# Editing a nanobody against a PPC domain-containing protein

The target is a PPC domain-containing protein from Limosilactobacillus gastricus.

Target sequence: MKTQWSNHQLLVRVDQGEELKEVVRKVCQTENIAGATFNGLGGFGEVQVGVYNPQTQDYDAPIRQGMYEMVSLMGNVSLDHGDLFVHAHAAFGYLDHGEMKVVGGDLRKAVVNYTAELVLTPTEHAINRQYDEATEIDIWDLQDQVNWKN

Starting nanobody, numbered sequentially along its chain: QVQLVESGGGLVQAGDSLRLSCAASGRTVDDLIIAWFRQAPGKEREFVAAINLDVRKRYYADSVRGRFTISKDNAKNTVNLRMNSLKSEDTAIYYCAAREPFTGLPITAAENYDYWGQGTQVTVSS

Predicted starting complex, target first:
């Protein structure tokens, strides 16, 4: 990988054979980043995205091999009970028997083929997560700075 | 190759609390679904709770929801089950189990778990 600061944004080049989420984690650890948003694009040879299956209560996220163009990446970085958490959703375009198709969802794994280009924007303070009983997941622990009508 | 070792079982009175621990080796618990199952004498093994740390989601059987809490120990490669308001019906051997996440297979089905601990006895007296 290579990184470069540009004002308040960290430019991240993810290189051949590197895994996208592990690169983001390592960059945040090295730069002491505990809250951020990130986006990007690139080429990938192995991808794993999934969606929640309410019937099984697991995610359906098959591993896919081939040539994938990441056309959308939306992510954030937070601390979940002190652990760095890289949370991302992504979409990938690919050819299937001459047809252009897209697969997307909750991103588990993406291994770069050729290159990927990310922009990471740190938040001023750490973003923490807290367990929410209603959803049974860890959600952002935000403090209101404006009264949003209760 | 994942090895799981349970600890923390014992004899307690109804209404007490107890904490079970599942120490994993071979892989980080962050890459697995870790679950607790239990088996009472003469009954089939039943699902208790699970955690998928990759998506930060927890799962509870209805019989334990609100009383039991599954969590990761941040200092160790360990998943804990805190059991509050214990009842005699909670008496069982408690097993820690692990499986691959993101397979789409039912979380509550024991046959979908590839790695198992030896079990720890929890006995709740009235």
């Amino acid at each position: 990988m290579k990184t470069q600061w540009s004002n308040h944004q960290l430019l991240v080049r993810v290189d051949q054979g590197e895994e996208l989420k592990e690169v983001v984690r390592k960059v945040c650890q090295t730069e002491n980043i505990a809250g951020a948003t990130f986006n990007g694009l690139g080429g990938f040879g192995e991808v794993q995205v999934g969606v929640y299956n309410p019937q099984t209560q697991d995610y359906d996220a098959p591993i896919r091999q081939g040539m994938y163009e990441m056309v959308s990446l939306m992510g954030n970085v937070s601390l979940d009970h002190g652990d760095l958490f890289v949370h991302a959703h992504a979409a990938f375009g690919y050819l299937d028997h001459g047809e252009m198709k897209v697969v997307g969802g909750d991103l588990r794994k993406a291994v770069v083929n050729y290159t990927a280009e990310l922009v990471l924007t740190p938040t001023e303070h750490a973003i923490n997560r807290q367990y929410d009983e209603a959803t049974e997941i860890d959600i952002w622990d935000l403090q209101d700075q404006v009264n949003w009508k209760n | 190759q994942v090895q799981l070792v349970e600890s923390g079982g014992g004899l307690v009175q109804a209404g007490d609390s107890l904490r079970l621990s599942c120490a994993a080796s071979g892989r980080t618990v962050d890459d697995l679904i870790i679950a607790w199952f239990r088996q009472a004498p003469g009954k089939e093994r039943e699902f208790v709770a699970a955690i998928n740390l990759d998506v930060r989601k927890r799962y509870y059987a209805d019989s334990v929801r609100g009383r039991f809490t599954i969590s990761k120990d941040n200092a160790k490669n360990t998943v804990n089950l805190r059991m509050n308001s214990l009842k005699s019906e909670d008496t069982a051997i408690y097993y820690c189990a692990a499986r691959e996440p993101f397979t789409g297979l039912p979380i509550t089905a024991a046959e979908n778990y590839d790695y198992w601990g030896q079990g720890t006895q929890v006995t709740v007296s009235s």

However plausible they look, all structures and binding effects here are computed predictions, not measurements.

## Asp54→Glu and Pro106→Gln

Q: The binder's Asp54, in CDR2, forms a salt bridge with target Arg108, and its Pro106, in CDR3, rests on target Thr56. What's the predicted binding outcome of Asp54→Glu with Pro106→Gln?

A: An improvement, so this variant becomes the parent sequence. Gln106 still rests on Thr56, while Glu54 only brushes target Phe85 and Arg108. These contacts do not explain the gain.

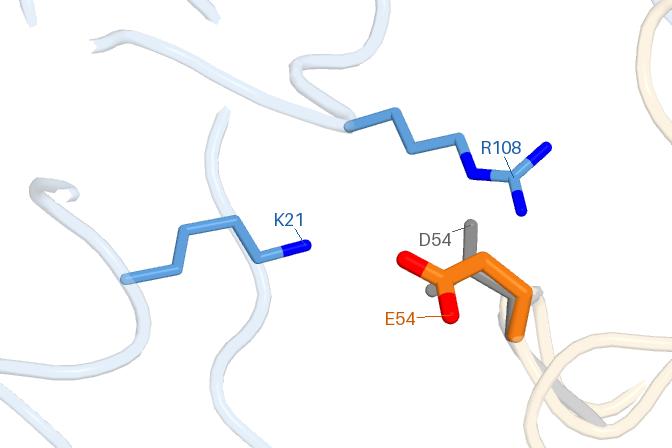
Asp54→Glu near target Lys21 and Arg108, with the old side chain gray, the new one orange and target residues blue. The close-ups each come from a single predicted structure, whose polar contacts are dashed; a bond that most other predictions lack is treated as absent in the text.

## Arg58→Pro and Arg99→His

Q: The binder's Arg58 (CDR2) lies against target Tyr131, pairs backbones with Glu136 and forms a salt bridge with Asp138. Its Arg99 (CDR3) bridges to target Asp58. In what direction, if any, would Arg58→Pro with Arg99→His move predicted binding?

A: Sharply downward, with no reliable pose found. Two positive charges that face aspartates are probably lost, and proline lacks the backbone NH often needed for strand pairing.

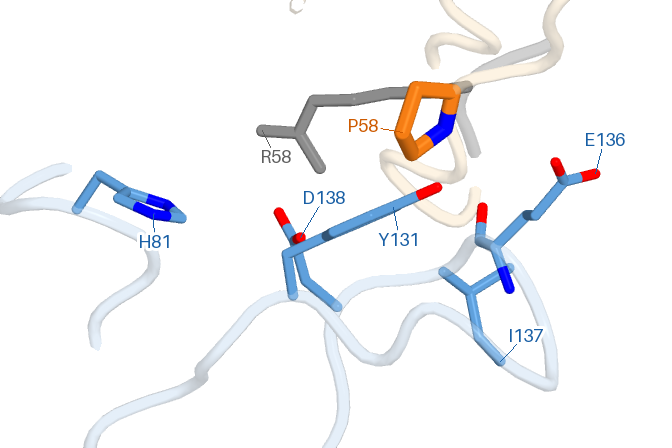
Arg58→Pro, laid onto the earlier design's pose, near target Tyr131, Glu136 and Asp138.

## Phe102→Arg and Gln106→Pro

Q: In CDR3, Phe102 nestles against target Tyr59, Ala61 and Arg108, its backbone bonding to Asp58. The binder's Gln106 touches target Thr56. Is Phe102→Arg with Gln106→Pro predicted to be affinity-enhancing, affinity-reducing or neutral?

A: Strongly affinity-reducing. Pro106 keeps its contact, and Arg102 adds a salt bridge to target Asp106 but brings positive charge close to Arg108. Repulsion and the missing ring may outweigh the new bridge.

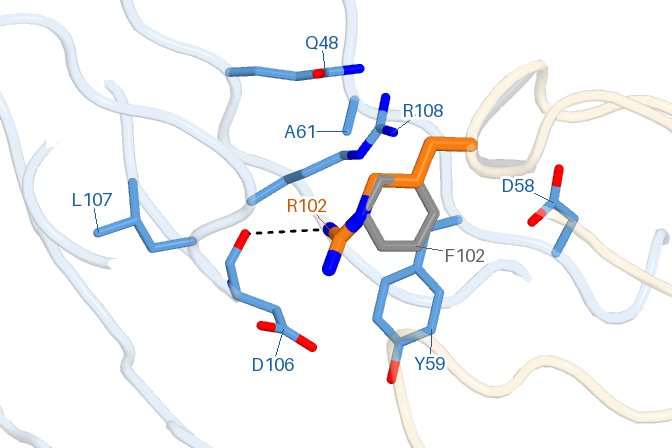
Phe102→Arg among target Tyr59, Ala61, Asp106 and Arg108.

## Pro101→Leu and Leu105→Val

Q: Also in CDR3, Pro101 leans on target Arg108, and Leu105 grazes target Thr56 and Asp58. Does Pro101→Leu with Leu105→Val compromise predicted recognition?

A: No, recognition is essentially unaffected, and the parent sequence stays. Both replacements make the same contacts as before, suggesting that these positions tolerate modest nonpolar swaps.

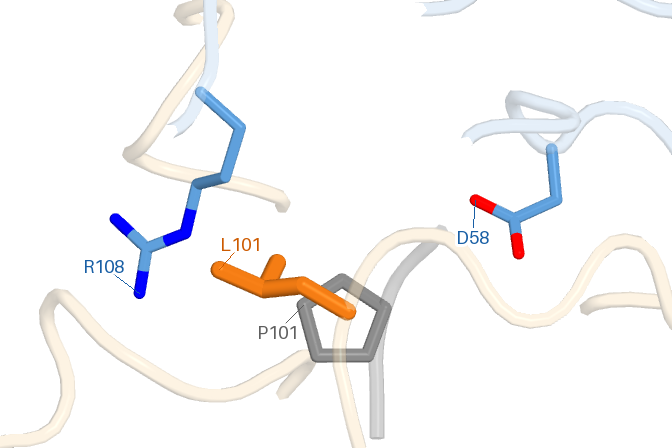
Pro101→Leu near target Asp58 and Arg108.

## Phe102→Val and Thr103→Asn

Q: The binder's Phe102 sits against target Tyr59, Ala61 and Arg108. Beside it, Thr103 uses its backbone to bond with target Asp58 and Tyr59. What binding outcome is expected from Phe102→Val with Thr103→Asn?

A: A large reduction. Both new residues make only glancing contact, and the binder's Gly104 loses its bond to target Asp58. Valine may be too small to seat the loop, though Asn103 could share the blame.

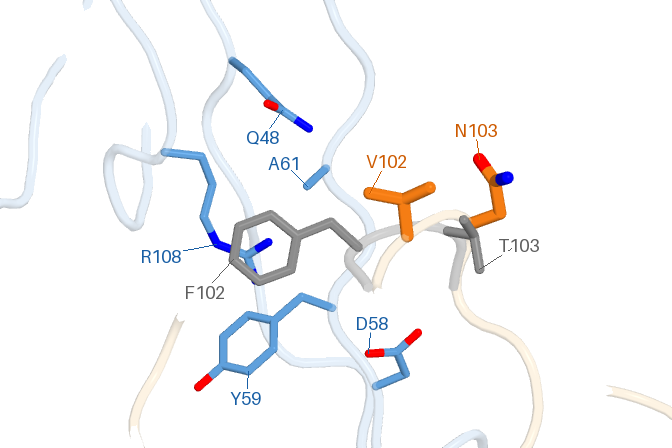
Phe102→Val and Thr103→Asn near target Asp58, Tyr59, Ala61 and Arg108.

## Phe102→Tyr and Gly104→Asn

Q: The binder's Phe102 has the same neighbors, and its Gly104 makes backbone hydrogen bonds with target Thr56, Asp58 and Tyr59. Which way, if any, would Phe102→Tyr with Gly104→Asn move modelled binding?

A: Upward, and both edits enter the parent sequence. Tyr102 keeps the ring's packing and adds a hydrogen bond to target Asp106. Asn104 hydrogen-bonds to target Asn53 and Thr56 and lies against Asp60, while the binder's Glu54 settles against target Arg108. Adding polar partners while preserving the loop's grip probably helps, though neither edit can claim the credit alone.

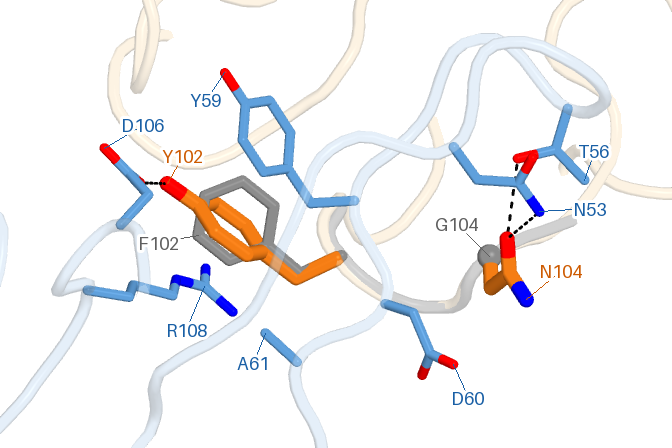
Phe102→Tyr and Gly104→Asn among target Asn53, Thr56, Asp60, Asp106 and Arg108.

## Arg99→Tyr and Asn104→Phe

Q: The binder's Arg99 pairs with target Asp58, and its Asn104 hydrogen-bonds to target Asn53, Thr56, Asp58 and Tyr59. Would you expect Arg99→Tyr with Asn104→Phe to be affinity-enhancing, affinity-reducing or neutral?

A: Strongly affinity-reducing in the prediction, which yields no dependable pose. Tyrosine cannot form the salt bridge, and a phenyl ring may crowd the polar site around position 104.

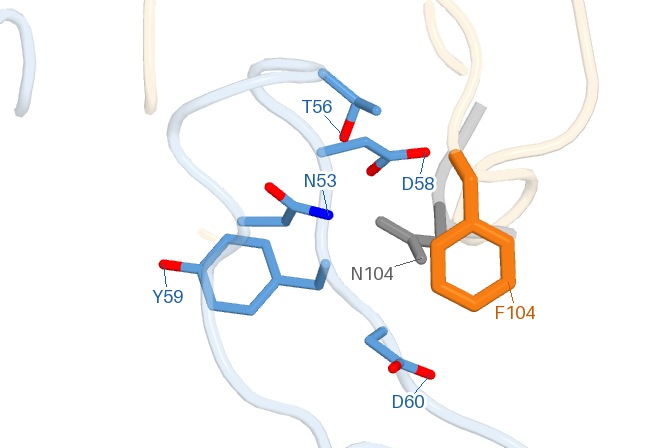
Asn104→Phe near target Asn53, Thr56, Asp58, Tyr59 and Asp60.

## Arg56→Lys and Arg58→Lys

Q: In CDR2, Arg56 forms salt bridges with target Asp80 and Asp83, lies on Phe85 and pairs backbones with Asp138. The binder's Arg58 engages target Tyr131, Glu136 and Asp138. Does Arg56→Lys with Arg58→Lys compromise modelled recognition?

A: Yes, severely. Lys56 keeps its packing and the Asp80 bridge, Lys58 keeps only the Tyr131 contact, and both lose their backbone pairing. Charge alone seems insufficient, perhaps because arginine's broad guanidinium group can bond in more directions.

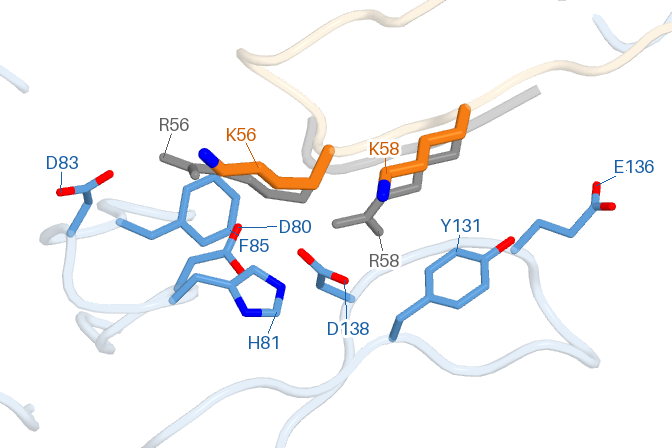
Arg56→Lys and Arg58→Lys near target Asp80, Asp83, Phe85, Tyr131 and Asp138.

## Ile33→Arg and Arg58→Leu

Q: In CDR1, Ile33 just reaches target Asp58, while the binder's Arg58 forms its salt bridge with target Asp138. What's the computed binding outcome of Ile33→Arg with Arg58→Leu?

A: A large reduction. Arg33 gains a bridge to Asp58, but Leu58 loses the one to Asp138, and the binder's Arg56 lets go of target Asp83 and Phe85. A new charge pair elsewhere apparently cannot offset a weakened CDR2.

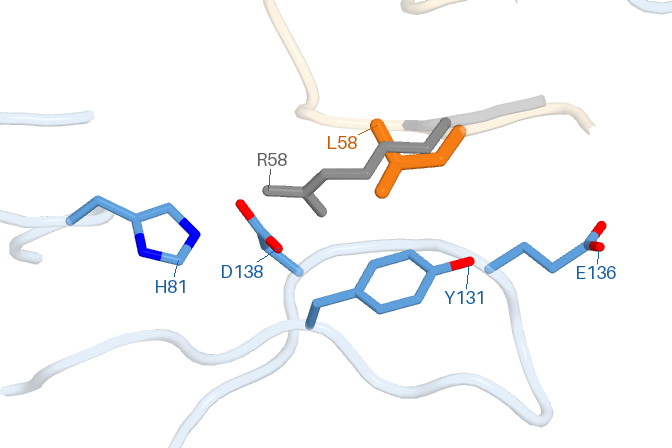
Arg58→Leu near target His81, Tyr131, Glu136 and Asp138.

## Lys57→Val and Asn104→Tyr

Q: In CDR2, Lys57 lies along target Tyr52 and Ile137 and bonds to the backbone of Thr135. The binder's Asn104 sits among target Asn53, Thr56 and Asp60. Where, if anywhere, would Lys57→Val with Asn104→Tyr move predicted binding?

A: Steeply downward, and the model cannot place the binder with confidence. Valine lacks lysine's reach and amino group. This is also the second variant with a ring at 104 to lose its pose, hinting at limited room.

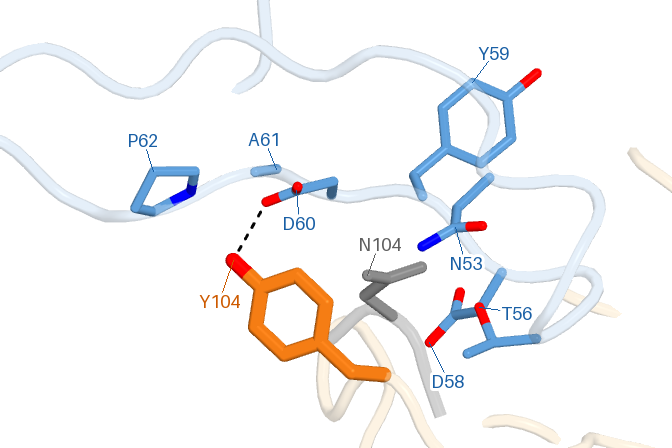
Asn104→Tyr near target Asn53, Thr56, Asp58, Tyr59 and Asp60.

## Asp31→Gln and Arg58→Leu

Q: In CDR1, Asp31 skims target Arg108, and the binder's Arg58 contacts target Tyr131, Glu136 and Asp138. Is Asp31→Gln with Arg58→Leu modelled as affinity-enhancing, affinity-reducing or neutral?

A: Strongly affinity-reducing. Gln31 remains peripheral, Leu58 again lacks the Asp138 bridge, and the binder's Arg56, Lys57 and Tyr102 each lose a polar contact. Two large losses sharing Leu58 make it the likelier cause.

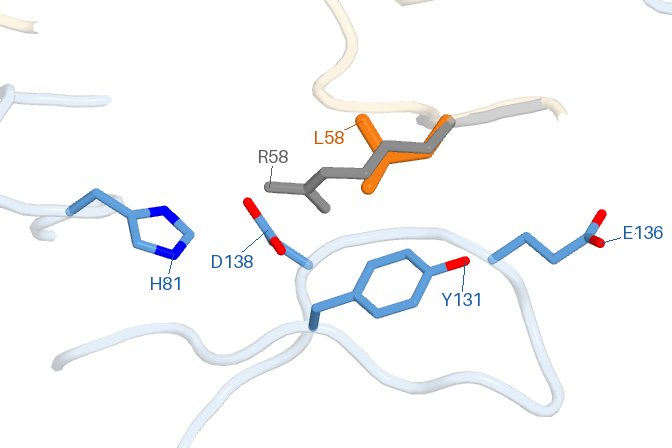
Arg58→Leu beside target Tyr131, Glu136 and Asp138.

## Tyr59→Leu

Q: The binder's own Tyr59, in CDR2, rests on target Gln57 and hydrogen-bonds to its backbone. Does Tyr59→Leu compromise predicted recognition?

A: No, recognition improves, and Leu59 joins the parent sequence. It keeps the packing without the hydrogen bond. The binder's Lys57 trades target Thr135 for bonds to Tyr52 and Glu136, and its Arg58 gains a hydrogen bond to target His81. The smaller side chain may let these neighbors settle more favorably.

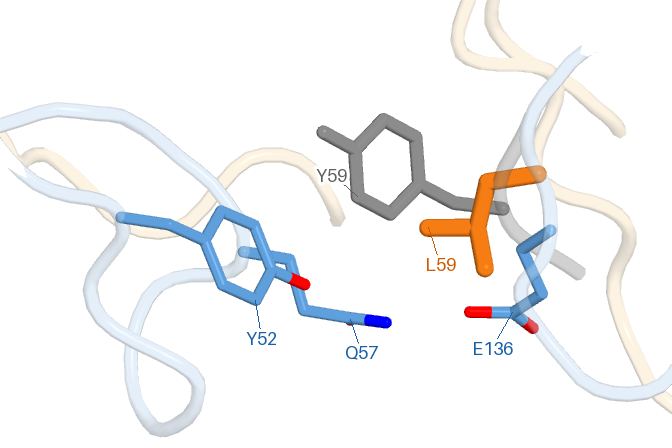
Tyr59→Leu near target Tyr52, Gln57 and Glu136.

## Arg58→Val

Q: The binder's Arg58 now bridges target Asp80 and Asp138, bonds to His81, lies on Tyr131 and makes backbone bonds with Tyr131 and Glu136. What's the predicted binding outcome of Arg58→Val?

A: A reduction. Val58 keeps the backbone bonds and packing but loses both salt bridges and the His81 bond. This lone edit shows that the side chain matters, probably through its charged tip.

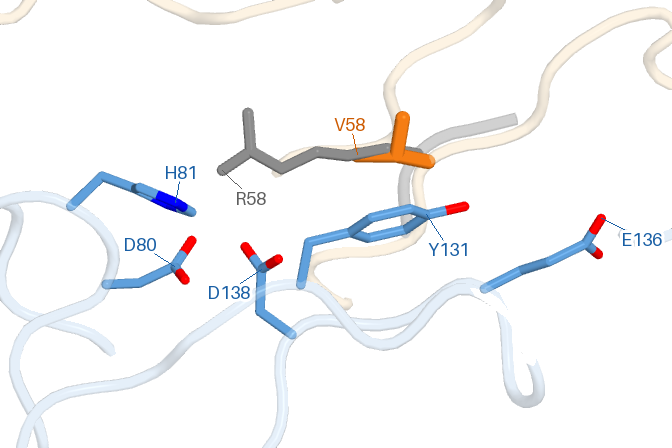
Arg58→Val near target Asp80, His81, Tyr131, Glu136 and Asp138.

## Arg58→Phe and Asn104→Ser

Q: The binder's Arg58 pairs with target Asp80 and Asp138, and its Asn104 bonds to target Asn53 and Thr56. In what direction, if any, would Arg58→Phe with Asn104→Ser move computed binding?

A: Downward. Phe58 lies against Tyr131 and Asp138 but forms no salt bridge, while Ser104 preserves most of asparagine's hydrogen bonding. The missing charge at 58 is the likelier explanation.

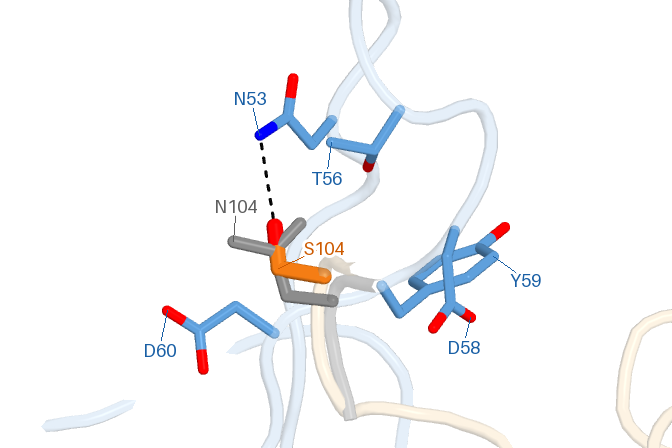
Asn104→Ser near target Asn53, Thr56, Asp58, Tyr59 and Asp60.

## Tyr102→Phe and Gln106→Pro

Q: The binder's Tyr102 packs against target Tyr59, Ala61 and Arg108 and bonds to Asp106. Its Gln106 touches target Thr56. Is Tyr102→Phe with Gln106→Pro predicted to be affinity-enhancing, affinity-reducing or neutral?

A: About neutral, so the parent sequence stands. The Asp106 bond disappears, but both positions keep their packing. Restoring these starting residues costs little, suggesting that Glu54 and Asn104 mattered more in the earlier gains.

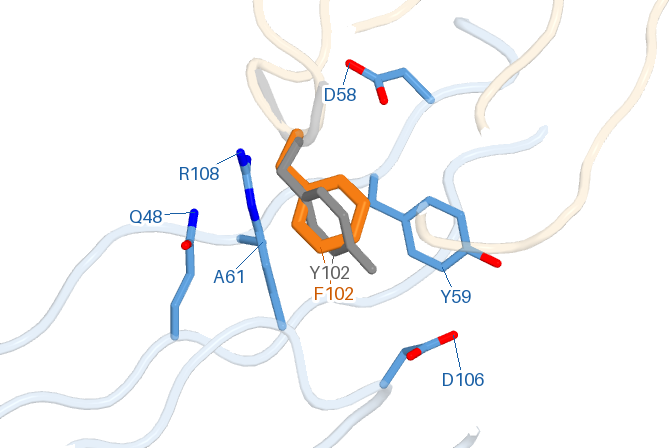
Tyr102→Phe among target Tyr59, Ala61, Asp106 and Arg108.

## Glu54→Tyr

Q: In the current parent sequence, Glu54 forms a salt bridge with target Arg108. Does Glu54→Tyr compromise modelled recognition?

A: Yes, badly. Tyr54 lies against Arg108 without pairing with its charge, and the binder's Arg56 and Lys57 lose bonds to target Asp83 and Tyr52, respectively. The site appears to prefer an acid to a bulky neutral ring.

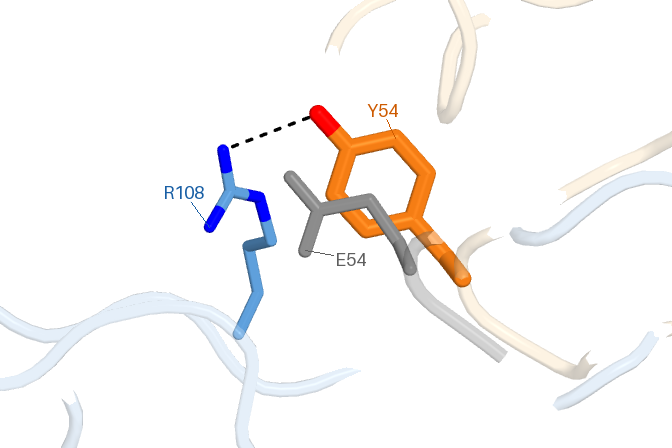
Glu54→Tyr beside target Arg108.

## Asp30→Gly and Arg58→Gln

Q: In CDR1, Asp30 sits near the like-charged target Asp83, while the binder's Arg58 bridges target Asp80 and Asp138. What binding outcome is expected from Asp30→Gly with Arg58→Gln?

A: A reduction. Gly30 removes the like-charge contact, and Gln58 hydrogen-bonds to Asp138. However, both of Arg58's bridges vanish, as do those from the binder's Arg56 and Lys72 to Asp83. A neutral hydrogen bond seems a poor substitute.

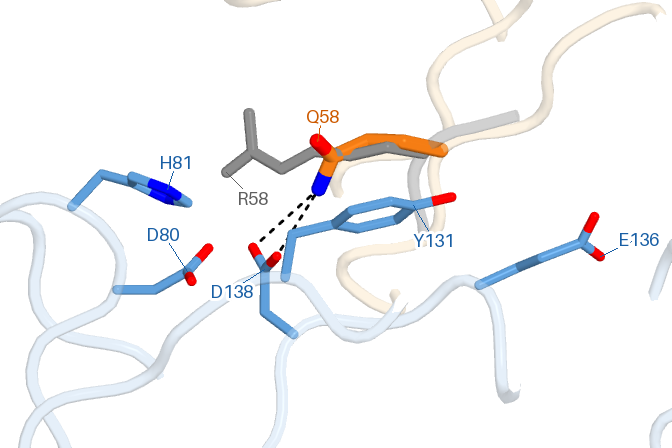
Arg58→Gln near target Asp80, His81, Tyr131, Glu136 and Asp138.

## Val55→Trp and Leu105→His

Q: In CDR2, Val55 rests on target Tyr59, and in CDR3, Leu105 grazes target Thr56 and Asp58. Which way, if any, would Val55→Trp with Leu105→His move predicted binding?

A: Downward. His105 stays marginal, while Trp55 bonds to target Tyr59 and Asp138 and reaches His87 and Ile137. The binder's Arg56, however, loses its Phe85 packing and its backbone bond to Asp138. The large ring may gain contacts by displacing its neighbor.

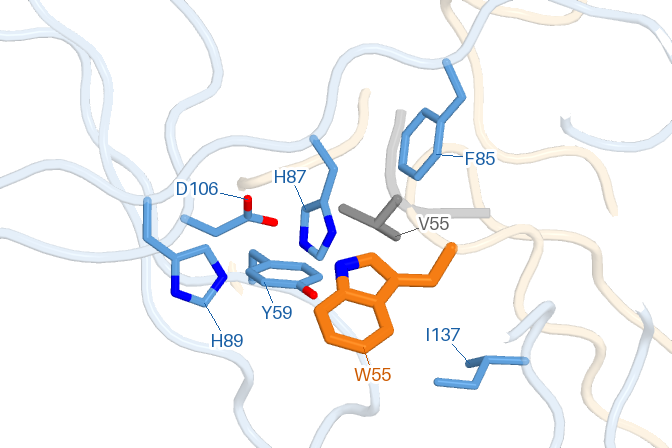
Val55→Trp among target Tyr59, Phe85, His87 and Ile137.

## What this target wants from a binder

The best design carries Asp54→Glu, Tyr59→Leu, Phe102→Tyr, Gly104→Asn and Pro106→Gln. It is predicted to bind far better than the start, with a confidently modelled interface.

Final sequence: QVQLVESGGGLVQAGDSLRLSCAASGRTVDDLIIAWFRQAPGKEREFVAAINLEVRKRLYADSVRGRFTISKDNAKNTVNLRMNSLKSEDTAIYYCAAREPYTNLQITAAENYDYWGQGTQVTVSS

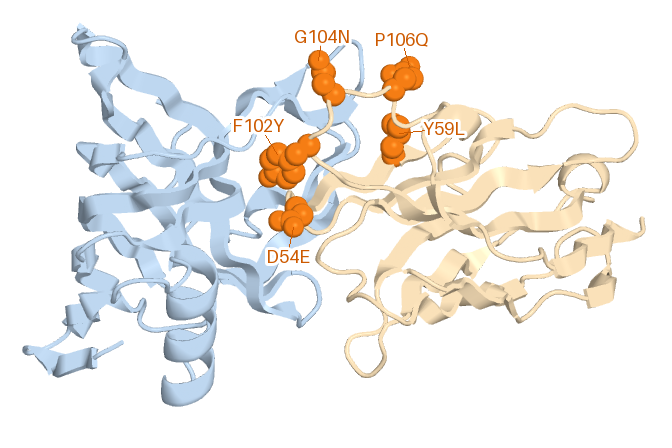
The final complex, with the target pale blue, the binder pale orange and side chains that differ from the start as orange spheres.

In CDR2, the predictions favor arginines at 56 and 58, facing target Asp80, Asp83 and Asp138, with backbone pairing to target Glu136 and Asp138. They also favor glutamate at binder position 54 opposite target Arg108, a compact valine at 55, lysine at 57 and leucine over tyrosine at 59.

In CDR3, they favor keeping Arg99 opposite target Asp58, phenylalanine or tyrosine at 102, and a small polar residue such as asparagine at 104. The backbone of binder residues 102 to 104 should keep its hold on target Asp58 and Tyr59. Binder positions 101, 105 and 106 look more forgiving.

The predictions disfavor replacing the binder's Arg58, placing rings at 54 or 104, and giving up the ring at 102, although much of this evidence comes from paired edits. A new contact appears to offer little when it costs the salt bridges and backbone bonds already in place.